Nanobody mutations against a LytTR family DNA-binding domain

An arginine near the start of the target chain stood out at this site, a lone positive charge on a loop beside a largely hydrophobic patch of strand and helix. The target was a LytTR family transcriptional regulator DNA-binding domain-containing protein from Thomasclavelia cocleata, possibly a single domain of it, and the binder was a nanobody. Every structure and effect on binding described here came from computational prediction, and none was measured.

Target sequence: SVLRNTIIKFNSIIYIEAKLHKVKIVTTDTTYTYSSSFKNFKNLINSFEFIQIQRSYVINMKHINSVETNKLILSNGLDLNIGNKFKDDFFSQYIKYINKEF

Starting nanobody: QVQLVESGGGSVQAGGSLRLSCAASGYTYSISTMGWFRQAPGKEREGVAALAVIFERPYYADSVKGRFTVSLDNAKNTVYLQMNSLKPEDTALYYCAADTDDDGTFLGVGGYDYWGQGTQVTVSA

Modelled complex:
């Protein structure tokens, strides 16, 4: 018996996606899918390196390959738009992250 | 039902170390957070440390940061609290708690569903 069936390496998480009442956790190794709330997983991932860029996406800034004005590319090659509602918070936090002010 | 049993308490001089254990039983397969709390005589129970189990992510009260370390042995259904550089102020009854709801109450008492009986830690000057 175990406390939890799956332990996910925190630093391997590239992003978390909400889709149709499920939460997808994409890591460098594999993808995990849960029938739990996106809000709960955001609370569990309460860390400076993680930032919401769309209603349904929280990404790990450690895994950003490149950033443009309206989009970013993650280390797994995924190309994501930065939602207008999220841009100010994202760039503020990203600037602190790349300047090591966290 | 999940049952939690603390162990490892005892008496130690200031500057010493103790390691508390919290063993879970009842074949629970979905524990969201394990927390350590303490209560000194005449004081409210307060959060000390917590572990978000799925990510092995620890959280600490400011008063214990750098001195206490929480860790997990998932195969043994056990969470540990390594307490170093102990101070008389750390004297308390220490409780383990488990949260099965994914509501993110790490150091808050009100979010925990299951509690152990407590283990006494006494730190003398």
């Amino acid at each position: 018996s175990v406390l939890r069936n799956t332990i996910i390496k925190f630093n391997s998480i590239i992003y978390i996606e909400a889709k149709l009442h499920k939460v997808k956790i994409v890591t460098t190794d594999t993808t995990y899918t849960y029938s739990s709330s996106f809000k709960n997983f955001k609370n569990l991932i309460n860390s400076f390196e993680f930032i919401q860029i769309q209603r349904s996406y929280v990404i790990n800034m450690k895994h950003i390959n490149s950033v443009e004005t309206n989009k970013l590319i993650l280390s797994n090659g995924l190309d994501l738009n930065i939602g207008n509602k999220f841009k100010d918070d994202f760039f503020s936090q990203y600037i602190k992250y790349i300047n090591k002010e966290f | 039902q999940v049952q939690l049993v603390e162990s490892g308490g005892g008496s130690v001089q200031a500057g010493g170390s103790l390691r508390l254990s919290c063993a879970a039983s009842g074949y629970t397969y979905s524990i969201s957070t394990m927390g350590w709390f303490r209560q000194a005589p005449g004081k409210e129970r307060e959060g000390v440390a917590a572990l978000a189990v799925i990510f092995e992510r620890p959280y600490y009260a400011d008063s214990v940061k750098g001195r206490f370390t929480v860790s997990l042995d998932n195969a043994k259904n056990t969470v540990y609290l390594q307490m170093n550089s102990l101070k008389p102020e750390d004297t308390a009854l220490y409780y383990c708690a488990a949260d099965t709801d994914d509501d993110g109450t790490f150091l808050g008492v009100g979010g925990y569903d299951y509690w152990g009986q407590g283990t006494q830690v006494t730190v003398s000057a």

Residues are numbered sequentially along each chain, without an antibody numbering scheme. At the start, binder Ile54 and Phe55 in CDR2 lay on the hydrophobic patch, which included target Ile8, Phe10, Phe41 and Leu44. CDR1 and nearby framework residues met the target's N-terminal loop, home to that arginine, Arg4, while CDR3 touched the helix at target Asn40 and Leu44. Each design was made from the running best and compared with it.

1. V53F+D102E scored below the starting nanobody. In CDR2, Val53 had packed on target Arg4, and the larger Phe53 also reached target Leu3. In CDR3, Glu102 gave up the aspartate's packing on target Asn40 but formed a salt bridge with Arg4 and a backbone hydrogen bond to Asn40. Binder Asn77 lost its bond to the target Val2 backbone, though the contacts did not clearly explain the drop.

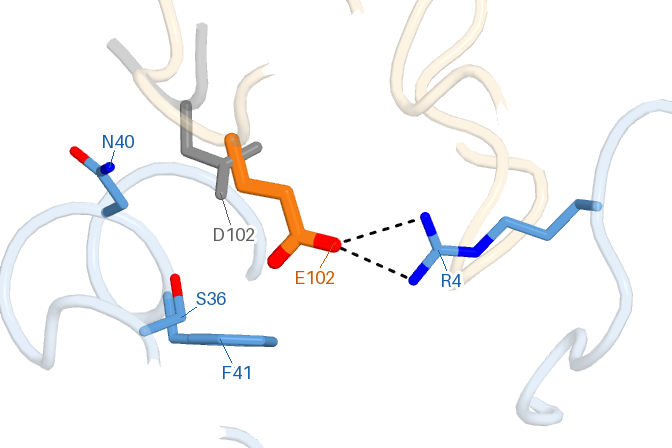
D102E near target Arg4, Ser36, Asn40 and Phe41, with the old side chain gray, the new one orange and target residues blue. Here and below, any dashes link polar atoms that lie close in one sampled model; the text goes by what most predictions agree on, which may be fewer bonds.

2. Y27R+I54L was disfavored by the calculation. Tyr27 in CDR1 had only grazed target Ser1, and Arg27 found no stable partner. Leu54 kept the backbone pairing with target Ile8 and the packing on Ile8, Tyr34 and Phe41, but lost isoleucine's contact with Arg4. The shifted branch point may have fitted less well, although the arginine could also have been responsible.

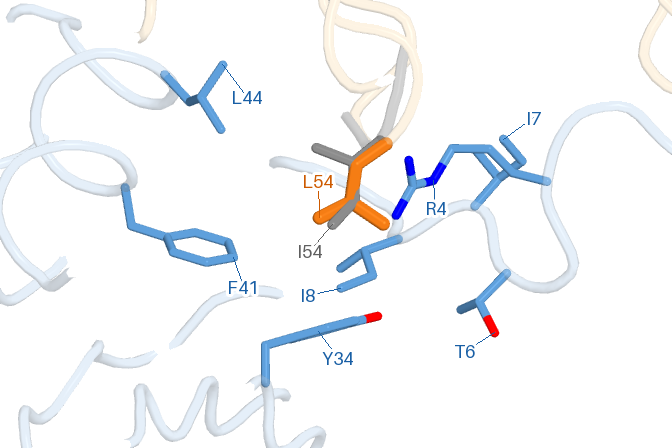
I54L among target Arg4, Ile8, Tyr34 and Phe41.

3. With Y29D, computed binding went up, and this design became the running best. Tyr29 in CDR1 had made no lasting contact. Asp29 used its backbone to hydrogen-bond with the target Leu3 backbone and with Arg4, while its side chain packed on target Asn5 and bonded to that residue's backbone. Binder Thr28 and Asn74 also gained bonds to Leu3. A short hydrogen-bond acceptor probably let CDR1 settle along the loop's exposed main chain.

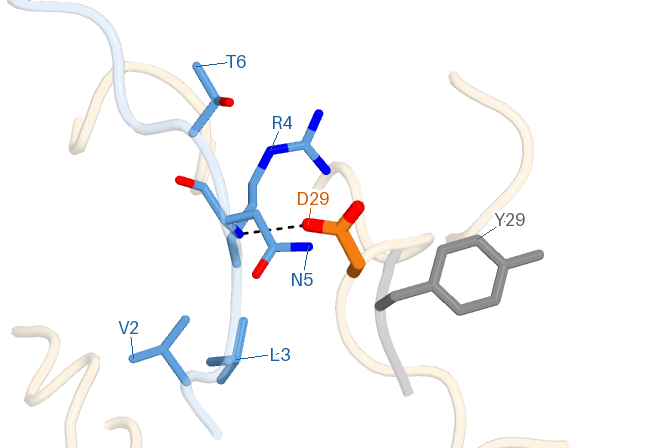
Y29D beside target Leu3, Arg4 and Asn5.

4. F55L+R57K scored far below the running best, and the complex could not be modelled with confidence. Phe55 had filled a pocket lined by target Ile8, Phe10, Ile13, Ile25, Phe41, Leu44 and Ile45. Binder Arg57 had packed on target Phe10 and bonded to the Asn46 backbone. Leucine may have underfilled the pocket, and lysine lacks arginine's flat, bond-rich tip, but their effects could not be separated.

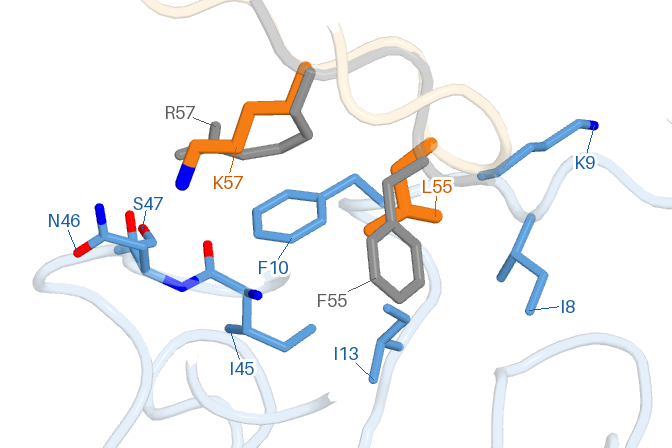
F55L+R57K laid onto the earlier pose, near target Ile8, Phe10, Ile13, Ile45 and Asn46.

5. The calculation strongly disfavored A52Q+R57K, which yielded no reliable pose. Ala52 in CDR2 had sat just within reach of target Leu44, so glutamine may have put a larger, polar group into a tight, greasy space. Lysine again replaced the arginine that had linked target Phe10 and Asn46, making it a suspect, although it had not been tested alone.

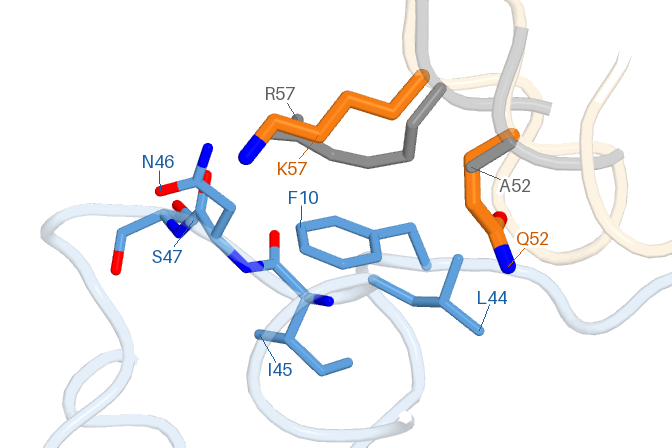
A52Q+R57K laid onto the earlier pose, near target Phe10, Leu44 and Asn46.

6. T28Y+S32K, both in CDR1, sent computed binding down. Thr28 had packed on target Leu3 and bonded to its backbone, whereas Tyr28 only brushed the tip of the loop. Lys32 reached target Tyr34 and the Ser35 backbone, beyond the serine's faint contact with Leu44. However, binder Asp29 lost its hydrogen bonds to the loop, which probably outweighed those gains.

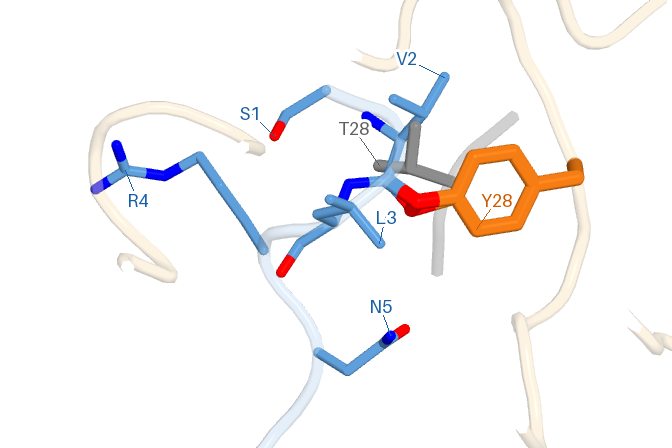
T28Y beside target Ser1, Val2 and Leu3, with the old binder laid onto the new pose.

7. A52F+R57I scored well below the running best. Phe52 packed on target Leu44, which alanine had scarcely reached. Ile57 kept the contact with target Phe10 and added Phe48, but its hydrocarbon side chain could not replace arginine's bond to the Asn46 backbone. Binder Asn74 and Asp101 also lost contacts. Added hydrophobic packing apparently did not make up for these losses.

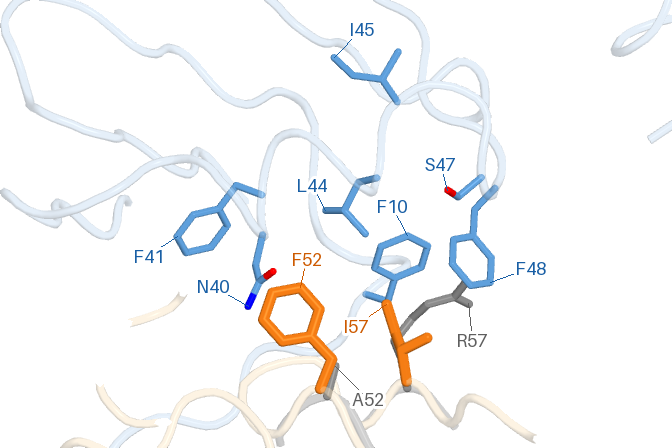
A52F+R57I near target Phe10, Leu44 and Phe48.

8. For F55L+E56A, computed binding fell sharply, and no dependable pose emerged. Glu56 in CDR2 had rested on target Ile7, a contact that alanine might be too short to keep. Leucine once more replaced the aromatic ring in the target pocket. Both designs carrying F55L lost their pose, which suggested, without proving, that the pocket needed phenylalanine's size and shape.

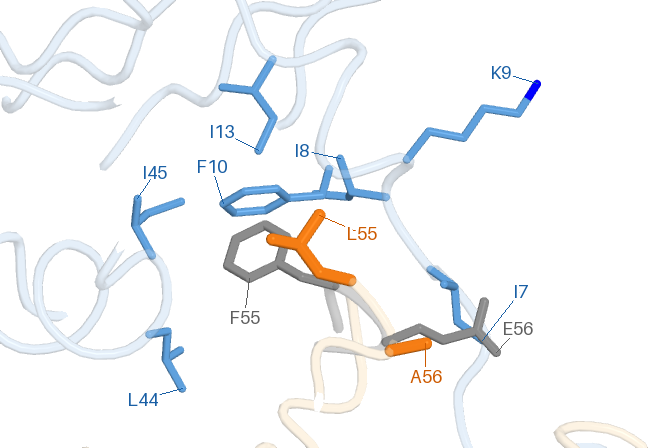
F55L+E56A laid onto the earlier pose, near target Ile7, Ile8, Phe10 and Leu44.

9. I31A+V53I was disfavored by the calculation. Ala31 in CDR1 kept the backbone bond to target Arg4 and gained packing on Leu3, while Ile53 packed on Arg4 as valine had. Binder Tyr27 and Met34 also reached Leu3, but Thr28 lost its hold there and Asp29 lost its bond to Arg4. The cost may have come from this rearrangement of CDR1.

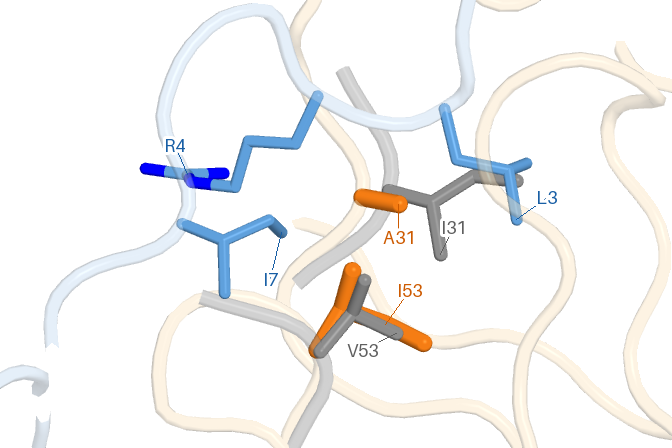
I31A+V53I beside target Leu3, Arg4 and Ile7.

10. D101T+F106L, both in CDR3, scored above the running best and replaced it. Asp101 had made a backbone bond to target Asn40, while Thr101 had no persistent contact. Phe106 had packed on target Asn43 and Leu44, which the smaller leucine hardly reached. Binder Ala52 gained packing on Leu44, and Glu56 lost target Ile7. These mostly lost contacts did not explain the improvement.

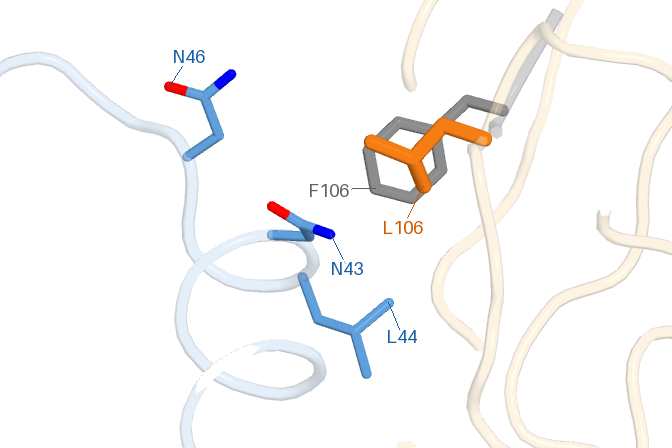
F106L near target Asn43, Leu44 and Asn46.

11. The calculation heavily disfavored D29W+I54M. Trp29 kept the backbone pairing with target Leu3 but lost the aspartate's contacts with Arg4 and Asn5. Met54 still paired with the target Ile8 backbone but no longer packed on that residue. Either change could have mattered, since one put a bulky ring in a polar network and the other swapped a branched side chain for a flexible one.

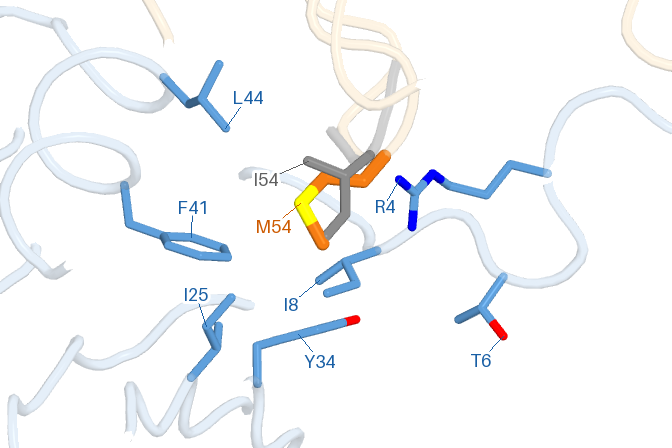
I54M among target Arg4, Ile8, Tyr34 and Phe41.

12. T33L+Y59W raised computed binding and became the running best. Thr33 in CDR1 had only skimmed target Leu44, and Leu33 packed against it. In CDR2, Trp59 traded tyrosine's bonds to the target Leu44 and Asn46 backbone for packing on Leu44. Binder Arg57 picked up a bond to the Leu44 backbone while losing one to target Ser47. Enclosing the leucine in hydrophobic side chains plausibly helped, though neither mutation could be credited alone.

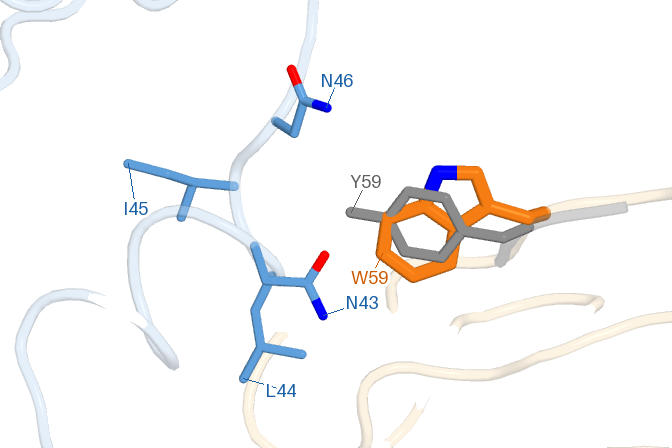
Y59W beside target Asn43, Leu44, Ile45 and Asn46.

13. T28W scored far below the running best. Tryptophan kept threonine's contacts with target Leu3 and added a bond to the Val2 backbone. Yet binder Asp29 lost its hydrogen bonds to Leu3, Arg4 and Asn5, despite new bonds from binder Ser30, Ser32 and Asn77. The same loss had accompanied Tyr28, suggesting that a large ring here pushed its neighbor out of position.

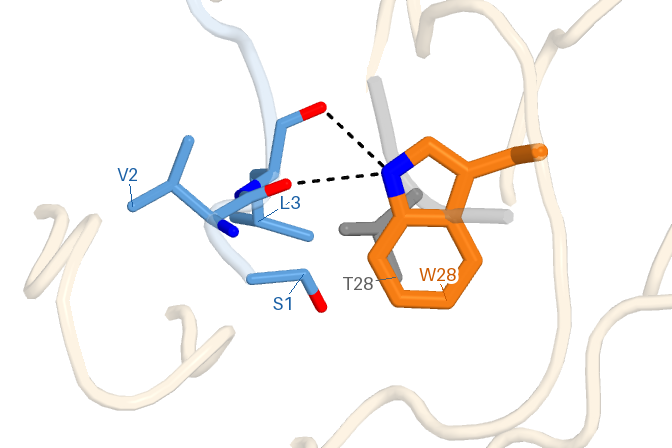
T28W beside target Ser1, Val2 and Leu3, with the old binder laid onto the new pose.

14. Computed binding dropped steeply with E56I+R57Y. Ile56 packed on target Ile7 as glutamate had. Tyr57 kept target Phe10, touched Ser47 and bonded to Glu49, but lacked arginine's bonds to the Leu44 and Asn46 backbone. Binder Leu33 and Ala52 also came off Leu44, and Ile54 came off target Phe41. Arginine may have been holding the binder against the helix end, where free carbonyls suit a positive donor.

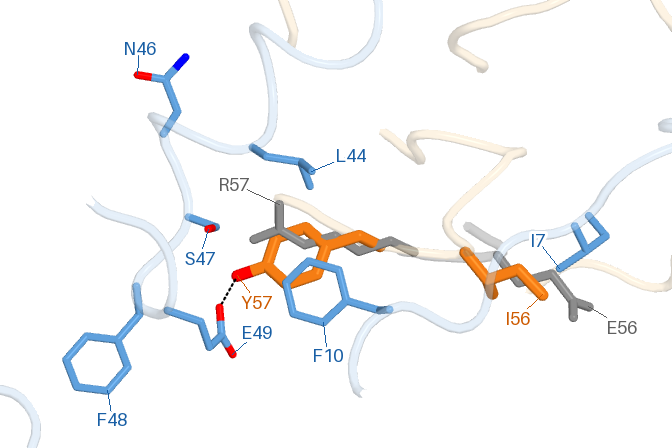
E56I+R57Y near target Ile7, Phe10, Asn46, Ser47 and Glu49.

15. T28I+L33E was strongly disfavored, and its binding pose was uncertain. Isoleucine lacks the hydroxyl with which Thr28 had bonded to the target Leu3 backbone. Glutamate introduced a charge where Leu33 had packed on target Leu44. Either could have been costly, but there were no trustworthy new contacts to tell them apart.

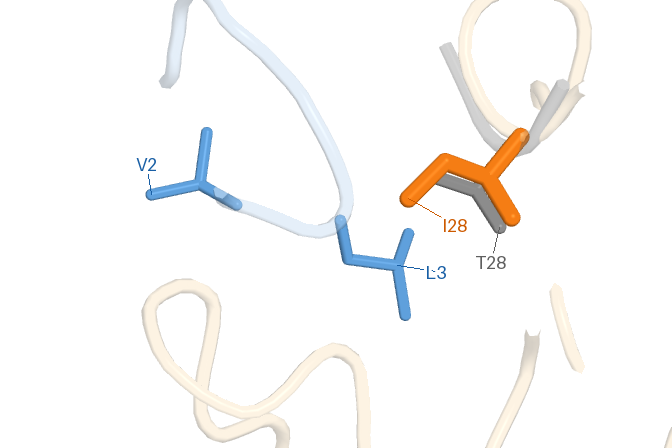
T28I laid onto the earlier pose, beside target Val2 and Leu3.

16. D29L+D102E scored below the running best. Leu29 merely grazed target Ser1 and Val2, abandoning the aspartate's network along Leu3, Arg4 and Asn5, and binder Thr28 and Ile31 lost their loop contacts too. Glu102 kept the bond to target Ser36 and the packing on Asn40, but exchanged the Asn40 bond for bonds to Ser37. The loosened CDR1 seemed the likelier cause, although glutamate may have contributed.

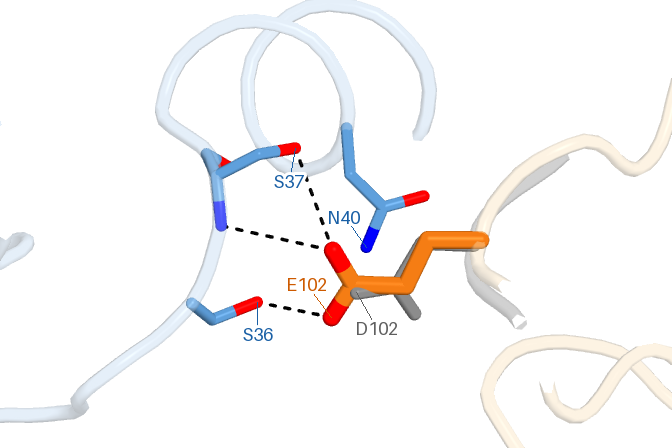
D102E beside target Ser36, Ser37 and Asn40.

17. With D102N, computed binding went down. Asp102 had bonded to target Ser36 and Asn40 and packed on Asn40. The neutral asparagine turned toward target Tyr34 and the Ser35 backbone, keeping only a backbone bond to Asn40. Binder Ala52, Ile54 and Phe55 lost packing on target Leu44, Phe41 and Ile25, respectively. The short carboxylate may therefore have helped seat CDR2 in the hydrophobic patch.

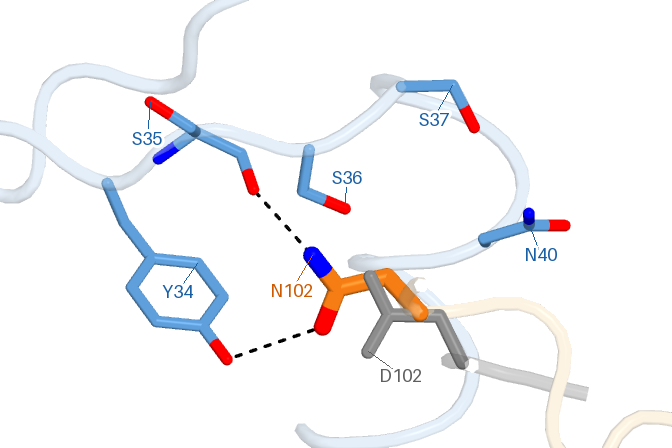
D102N beside target Tyr34, Ser35, Ser36 and Asn40.

The best overall was design 12, which carried Y29D+T33L+Y59W+D101T+F106L. It scored far above the starting nanobody, and its interface was predicted with confidence.

Final nanobody: QVQLVESGGGSVQAGGSLRLSCAASGYTDSISLMGWFRQAPGKEREGVAALAVIFERPWYADSVKGRFTVSLDNAKNTVYLQMNSLKPEDTALYYCAADTTDDGTLLGVGGYDYWGQGTQVTVSA

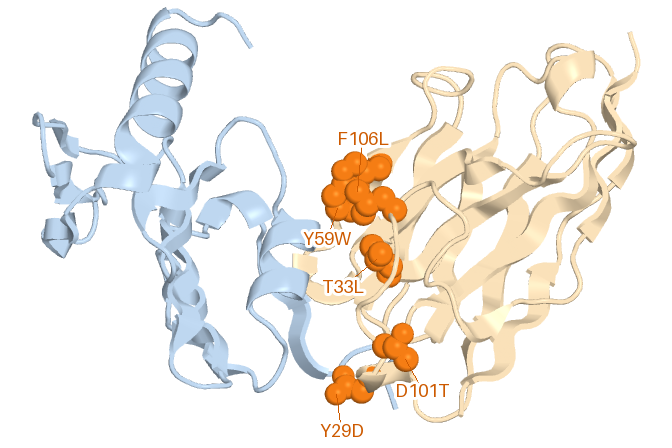
The final complex, with the target pale blue, the binder pale orange and side chains that differ from the start as orange spheres.

For this target, the predictions favored a hydrophobic center held by polar contacts at its edges. At the center, binder Phe55 filled the pocket between target Ile8, Phe10, Phe41 and Ile45, and Ile54 both packed on Ile8 and paired with its backbone. Leu33, Ala52 and Trp59 surrounded target Leu44, while Arg57 linked target Phe10 to the backbone at the helix end. The evidence for these positions came from paired mutations, so it was suggestive only.

Single mutations gave clearer evidence at the edges. The predictions favored a short, polar pair in binder Thr28 and Asp29 along target Leu3 to Asn5, and a short acid in binder Asp102 facing target Ser36 and Asn40. They argued against bulky rings at binder positions 28 and 29 and against neutralizing position 102. More tentatively, they argued against lengthening 102, shrinking Phe55, replacing Ile54 or Arg57, enlarging Ala52, or placing a charge at 33. New contacts, even a salt bridge to target Arg4, did not by themselves ensure better predicted binding.